# Fitting a minibinder to a strand edge and a helix

This site on a putative pterin-4-alpha-carbinolamine dehydratase poses a mixed chemical problem. A strand edge offers backbone hydrogen bonds, while the helix beside it presents greasy side chains among polar and charged ones. A binder has to cover both and make up for the water it displaces.

The target sequence is: MTAQSQQKLSERKCAACSGQVEKLTAGEQLHLLDQLSEWSIENSHHLEKDYKFKNFKDALDWLNKIAEISEEENHHPDLYVGWGKVGIKIWTHKVDGLTTNDFILAAKIDQAENNKQ

The starting 72-residue binder is: GRPLFLQVLAYLFRGDKSYYLVRDLDRDPDELLVFRIGEDGEFYPAFSSQPSDEELREAAEALREKAERWAR

Backbone model:
Amino acid sequence: MTAQSQQKLSERKCAACSGQVEKLTAGEQLHLLDQLSEWSIENSHHLEKDYKFKNFKDALDWLNKIAEISEEENHHPDLYVGWGKVGIKIWTHKVDGLTTNDFILAAKIDQAENNKQ
Amino acid sequence: GRPLFLQVLAYLFRGDKSYYLVRDLDRDPDELLVFRIGEDGEFYPAFSSQPSDEELREAAEALREKAERWAR
């Protein structure tokens, strides 16, 4: 067994979508969801999480952090920002659904959220 | 002020600045806007104002190209 097969999602790297990526089954999605904090799966299609803040500047700061992580992973979620709010939907367009990359990105975002404390 | 509800279509980073291409879902969803977050974390709306027009134009063009690629 290799070290990568036991690696936490947040420690993994998103695979390039130019190669073969597989759409996850509902069971696989639920198994990976257990490693995430407060994300939901919508219609077996995307991961979704919303954040609340005291003001617009705090929401923008968080948006910018998410964008940095997404750029580093070269995996780009649907992002929404409003006064005191950030919304995220993560999915893989190539398969019109969820892949392991989506869960890796979500876990890295969770790690960044935890490290702010 | 007034609540904004923005859909982010693309973003890019250059140095300590980040640029966002957005759609304002509350006003005119056919109008795309560019804004910048500076090194100090301050929000700067995009612009028709001088004198950084070339930097903003280059960023906006790159953002539109990314948004088209990401929508595929």

The binder's first strand pairs with target Leu79 and Val81, and its sheet lies against the helix. All structures and outcomes here are computed, not measured. Each variant makes substitutions in the working design, the best binder so far, and only improvements carry forward.

## 1. Y20F and F35M

Binder Tyr20 rests on target Leu63, Asn64 and Ala67, hydrogen bonding to Asn64, while binder Phe35 touches target Leu60. Do Y20F and F35M weaken or strengthen binding?

They strengthen predicted binding, and both are kept. Phe20 and Met35 retain the same neighbors, minus the hydrogen bond, suggesting that packing matters more here than the hydroxyl.

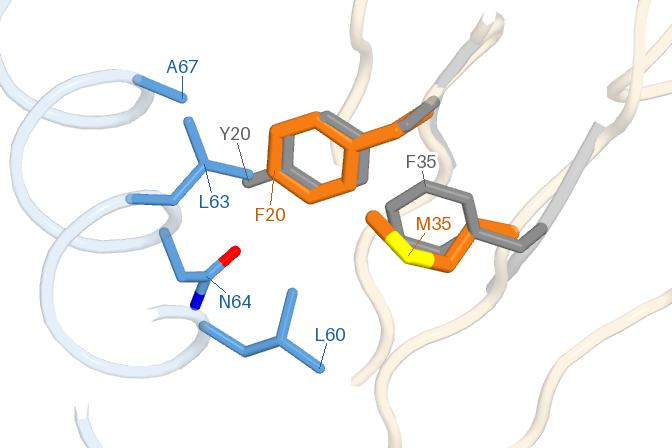
Y20F and F35M beside target Leu60, Leu63, Asn64 and Ala67, with old side chains gray, new ones orange and target residues blue. Only one of the repeated predictions is pictured each time, with dashes for its possible hydrogen bonds; only those that persist from model to model count as bonds in the text.

## 2. R2Y and L6F

Binder Arg2, in a loop, touches target Trp83, and binder Leu6 pairs with target Val81. What do R2Y and L6F do for binding?

Essentially nothing, by prediction. Tyr2 has no lasting contact, while Phe6 keeps the pairing and reaches target Phe56. Loss and gain may cancel.

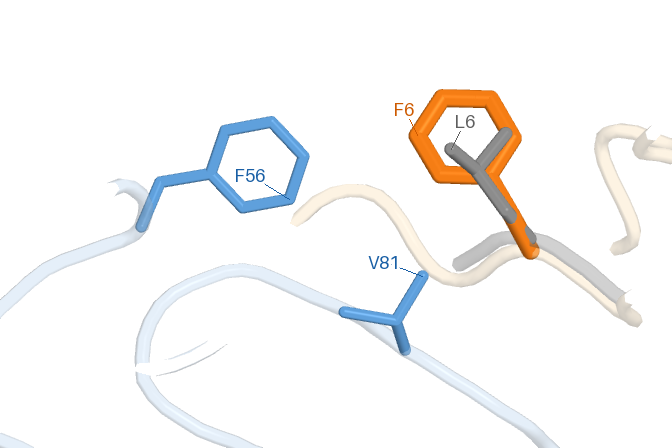
L6F beside target Phe56 and Val81.

## 3. F13Y and F43Y

In the binder's sheet, Phe13 covers target Ala67, Glu68 and Glu71, and Phe43 meets target Phe56. Could F13Y and F43Y boost binding?

No, predicted binding falls. Tyr13 hydrogen bonds to the helix backbone but leaves target Glu71, and Tyr43 moves to target Leu60. Burying a hydroxyl at position 13 may cost more than it returns.

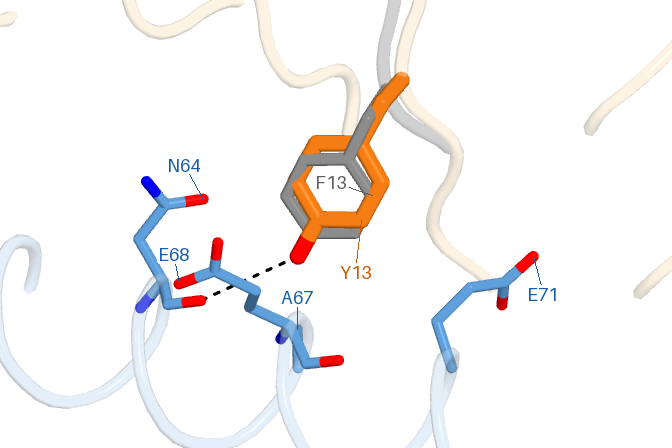
F13Y beside target Asn64, Ala67, Glu68 and Glu71.

## 4. L6A, F20V, L25H and K66E

Binder Leu6 and Leu25 touch the target strand, Phe20 covers the helix, and Lys66 forms a salt bridge with target Glu71. Would this variant beat the working design?

Probably not; it is predicted to fall short. Ala6, Val20 and His25 lose their contacts and the binder docks differently, with Glu66 near target Lys89 but also the like-charged Glu48 and Asp50. Lost packing and reversed charge could both contribute.

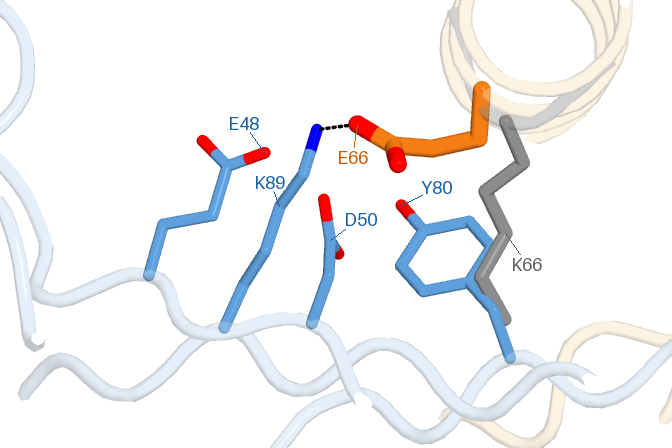
K66E near target Glu48, Asp50, Tyr80 and Lys89, with the old binder overlaid on the new pose.

## 5. Q7R, L32E, Y44D and P45M

Binder Gln7 leans on target Tyr80, while binder Leu32, Tyr44 and Pro45 make no consistent contact. Do these substitutions loosen or tighten binding?

They are predicted to tighten it, and all four stay. Arg7 still meets target Tyr80 and the others remain unengaged, so the contacts do not explain the gain.

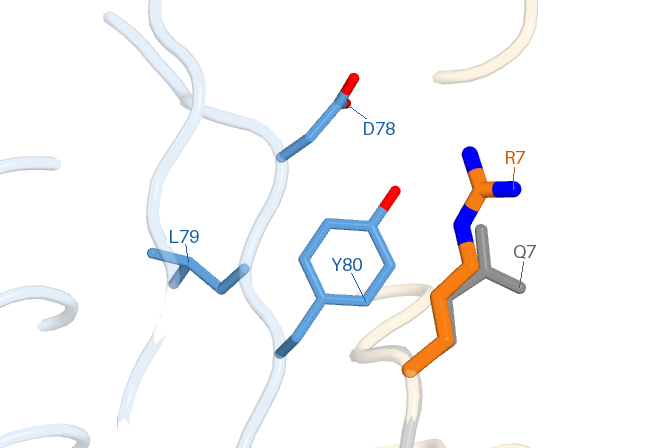
Q7R beside target Asp78, Leu79 and Tyr80.

## 6. L6I, Y11L, F13W and F43I

Binder Tyr11 nestles among target Ala67, Glu71, His76 and Leu79, hydrogen bonding to His76. Binder Leu6 holds the strand, Phe13 and Phe43 the helix. How does binding respond?

The prediction is far worse. Ile6 keeps its pairing, but the binder shifts: Leu11 abandons target His76, Trp13 moves to target Asn64, and Ile43 loses target Leu60. Tyr11 may be an anchor, though it is not tested alone.

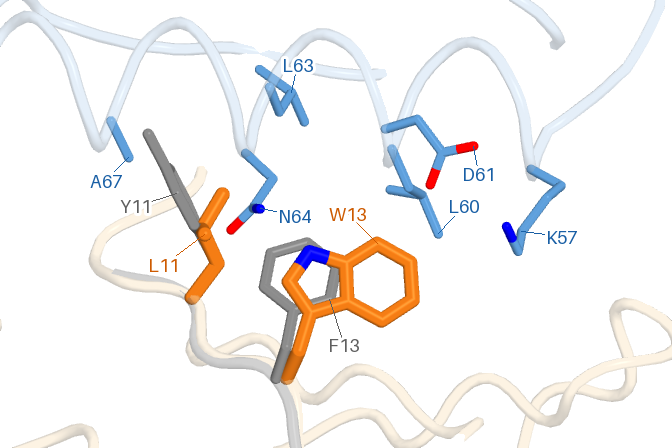
Y11L and F13W near target Leu63, Asn64 and Ala67, with the old binder overlaid on the new pose.

## 7. L4E, F5K, F13M and W70F

Binder Leu4 contacts target Phe56 and Trp83, while binder Phe5, Phe13 and Trp70 touch the target's Tyr80, helix and His76, respectively. Could replacing them improve binding?

No, predicted binding stays level. Lys5, Met13 and Phe70 keep most of those contacts. Glu4 hydrogen bonds to target Lys85, and binder Pro3 takes over Leu4's partners, suggesting an adaptable loop.

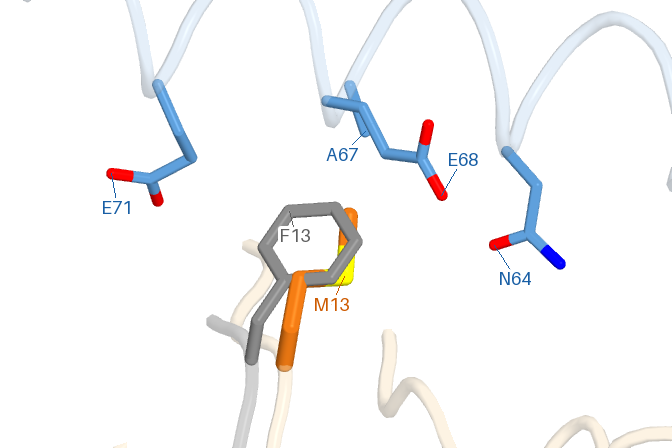
F13M beside target Asn64, Ala67, Glu68 and Glu71.

## 8. L6K and F20N

Binder Leu6 covers target Val81, and Phe20 covers target Leu63, Asn64 and Ala67. If built, would an L6K and F20N variant bind better?

Probably not; it is predicted to fall far short, with no reliable binding arrangement. Charged or polar groups probably suit these largely greasy surfaces poorly.

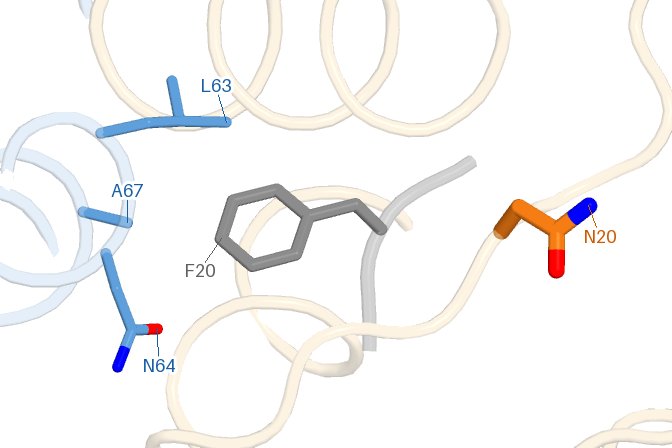
F20N overlaid on the earlier pose, beside target Leu63, Asn64 and Ala67.

## 9. F5W, Y11F, F13Y and F43V

Binder Phe5 touches target Tyr80, Tyr11 bonds to target His76, and Phe13 and Phe43 sit on the helix. Does this set weaken or strengthen binding?

It greatly weakens predicted binding. Trp5 spreads across the target sheet, but Phe11 loses target His76 and Leu79, Tyr13 loses target Ala67, and Val43 loses target Phe56. Extra loop contact apparently cannot compensate.

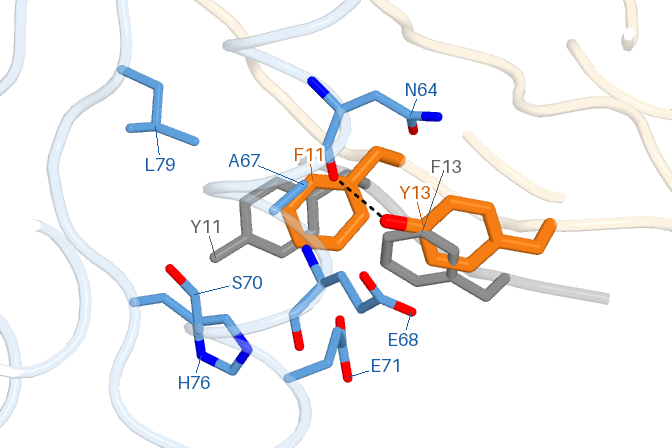
Y11F and F13Y near target Ala67, Glu68, His76 and Leu79.

## 10. F5L, Y11E, F13Q and F20R

Binder Phe5 meets target Tyr80, while binder Tyr11, Phe13 and Phe20 surround target Ala67. What happens to binding without these rings?

It is predicted to drop sharply, and no dependable pose emerges. Stripping water from three polar side chains around a methyl group is probably too costly.

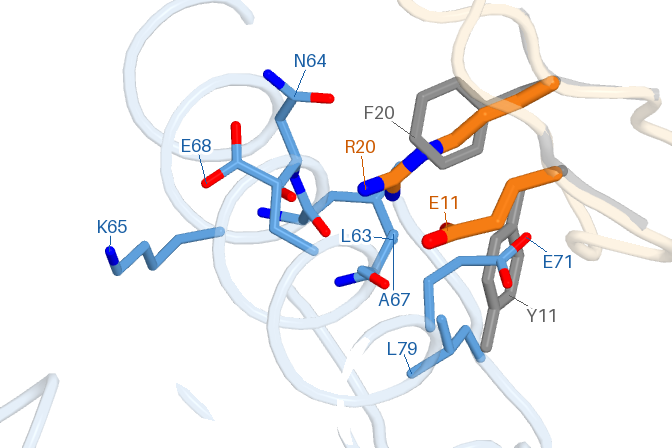
Y11E and F20R overlaid on the earlier pose, near target Leu63, Ala67, Glu71 and Leu79.

## 11. F5N and K66R

Binder Phe5 rests on target Tyr80, and Lys66, on the binder's helix, pairs with target Glu71. Could F5N and K66R raise affinity?

Yes, predicted affinity rises, and both carry forward. Asn5 only grazes target Val81 and Gly82. Arg66 keeps the salt bridge, though binder Phe13 loses target Glu71. Arginine's broader charged group may fit better, but either substitution could be responsible.

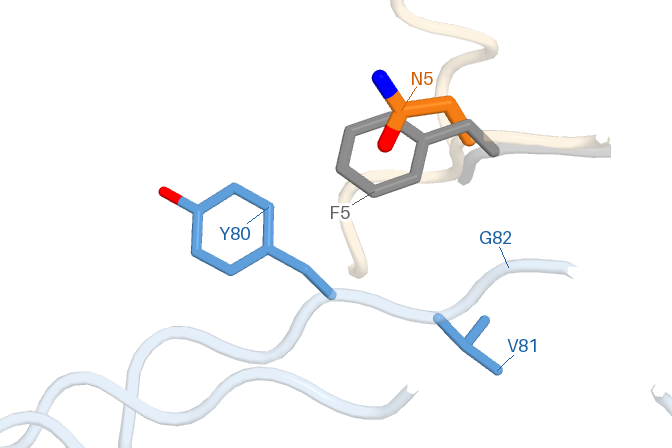
F5N beside target Tyr80, Val81 and Gly82.

## 12. L4R, F13E, S18E and F43Y

Binder Leu4 and Phe43 share target Phe56, Phe13 covers target Ala67 and Glu68, and Ser18 hydrogen bonds to target Asn64. Would this variant outdo the working design?

Probably not; predicted binding is much poorer. Tyr43 holds its contacts, but Arg4 merely brushes the target, Glu13 disengages, and binder Glu18 and Tyr11 lack the earlier hydrogen bonds. Target Glu68 may repel the added acids.

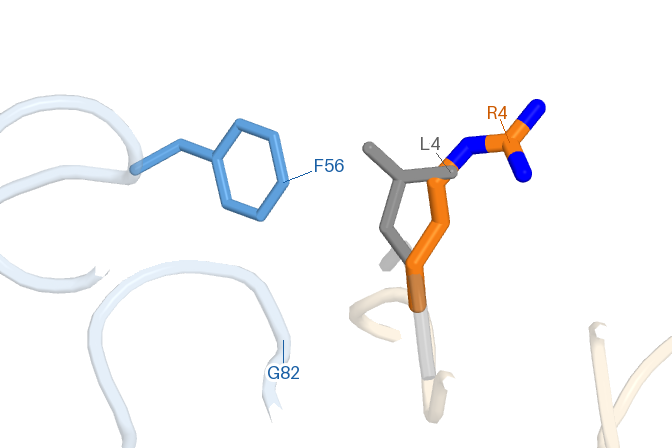
L4R beside target Phe56 and Gly82.

## 13. L4A, F43Y, A46S and A62E

Binder Leu4 contacts target Phe56 and Trp83, Phe43 spans target Phe56 and Leu60, and binder Ala46 and Ala62 have no regular partners. Does this combination help or hurt?

It helps predicted binding, and all four are kept. Tyr43 retains its packing, while Ser46 and Glu62 remain unengaged. Ala4's backbone bonds to target Lys85, binder Arg2 and Pro3 engage target Trp83, and Pro3 covers target Phe56. The reseated loop may contribute, although a similar change in variant 7 brings no net gain.

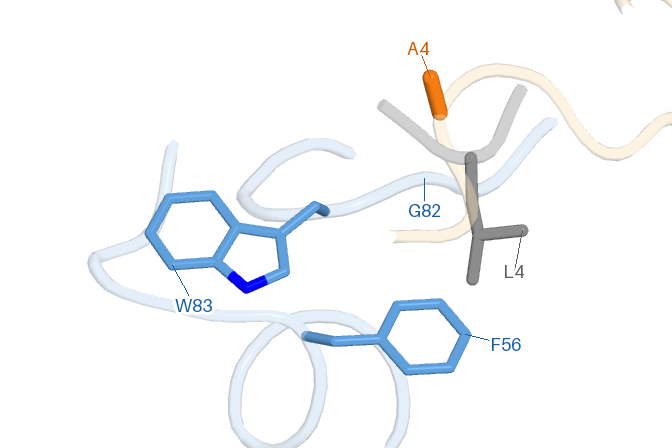
L4A beside target Phe56, Gly82 and Trp83.

## 14. R2W and F13N

Binder Arg2 touches target Trp83, and Phe13 covers target Ala67 and Glu68. How do R2W and F13N affect binding?

They are predicted to impair it. Trp2 adds target Phe56 and binder Tyr11 gains target Glu71, but Asn13 loses hold of the helix, which probably outweighs both.

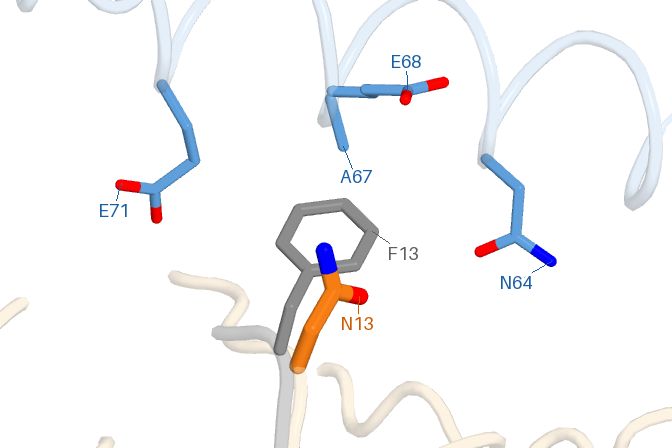
F13N beside target Asn64, Ala67, Glu68 and Glu71.

## 15. L6N, R7P, Y11D and R66Y

Binder Leu6, Arg7 and Tyr11 meet target Val81, Tyr80 and His76, respectively, and Arg66 bridges to target Glu71. Could these substitutions boost binding?

No, predicted binding falls steeply, leaving no trustworthy pose. Proline may distort the pairing strand, while the others remove nonpolar surface and a salt bridge.

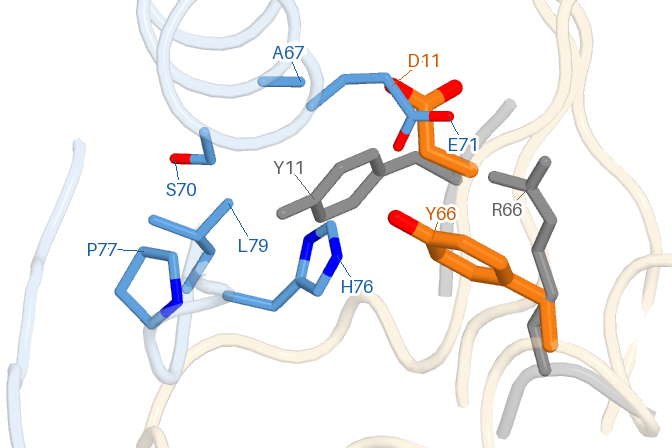
Y11D and R66Y overlaid on the earlier pose, near target Ala67, Glu71, His76 and Leu79.

## 16. R2N, R7Q, F13L and Y43W

Binder Arg2 and Arg7 touch target Trp83 and Tyr80, while binder Phe13 and Tyr43 lie on the helix. Would this variant beat the working design?

Probably not; they are predicted to be about even. Every replacement keeps its partners, and Asn2 adds target Phe56. Leucine's showing suggests that position 13 needs nonpolar bulk more than a ring.

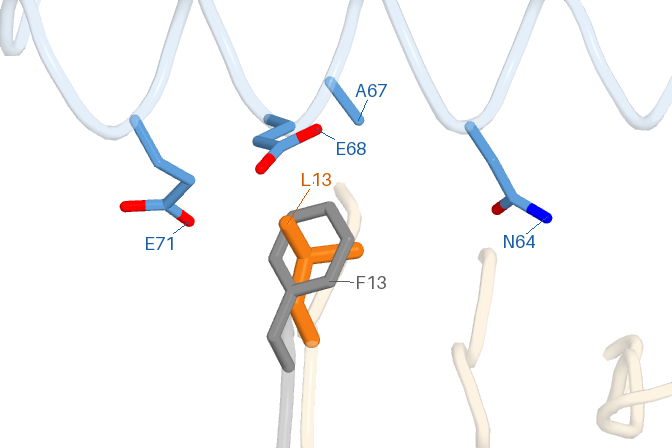
F13L beside target Asn64, Ala67, Glu68 and Glu71.

## What this target wants

Variant 13 is the best overall, with far better predicted binding than the start. It carries L4A, F5N, Q7R, Y20F, L32E, F35M, F43Y, Y44D, P45M, A46S, A62E and K66R.

Its sequence is: GRPANLRVLAYLFRGDKSYFLVRDLDRDPDEELVMRIGEDGEYDMSFSSQPSDEELREAAEELRERAERWAR

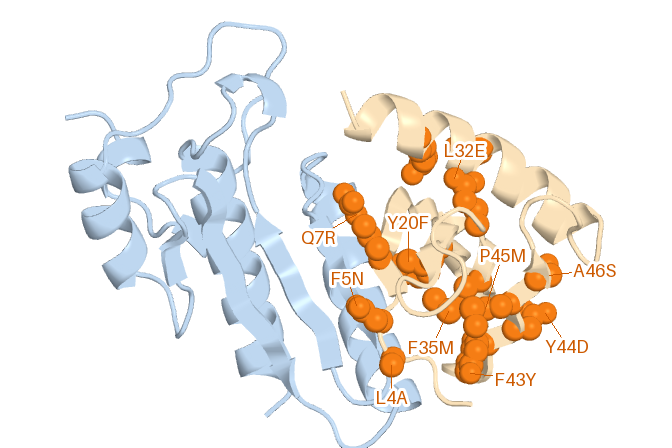
The final complex, with the target pale blue, the binder pale orange and substituted side chains as orange spheres.

The predictions favor a binder strand whose hydrophobic positions 6 and 8 pair with target Val81 and Leu79, followed by Tyr11 bonding to target His76. Against the target helix, they favor phenylalanine at binder position 20, phenylalanine, leucine or methionine at 13, and an aromatic at 43, with binder Met35 and Ile37 covering target Leu60. At the edges, the best design keeps binder Ser18 bonded to target Asn64 and a positive charge at 66 facing target Glu71.

The binder's opening loop tolerates variety. Because the substitutions come in groups, individual effects remain inferences, but the predictions disfavor replacing Tyr11, putting proline in the pairing strand, or placing polar or charged side chains at binder positions 6, 13 and 20.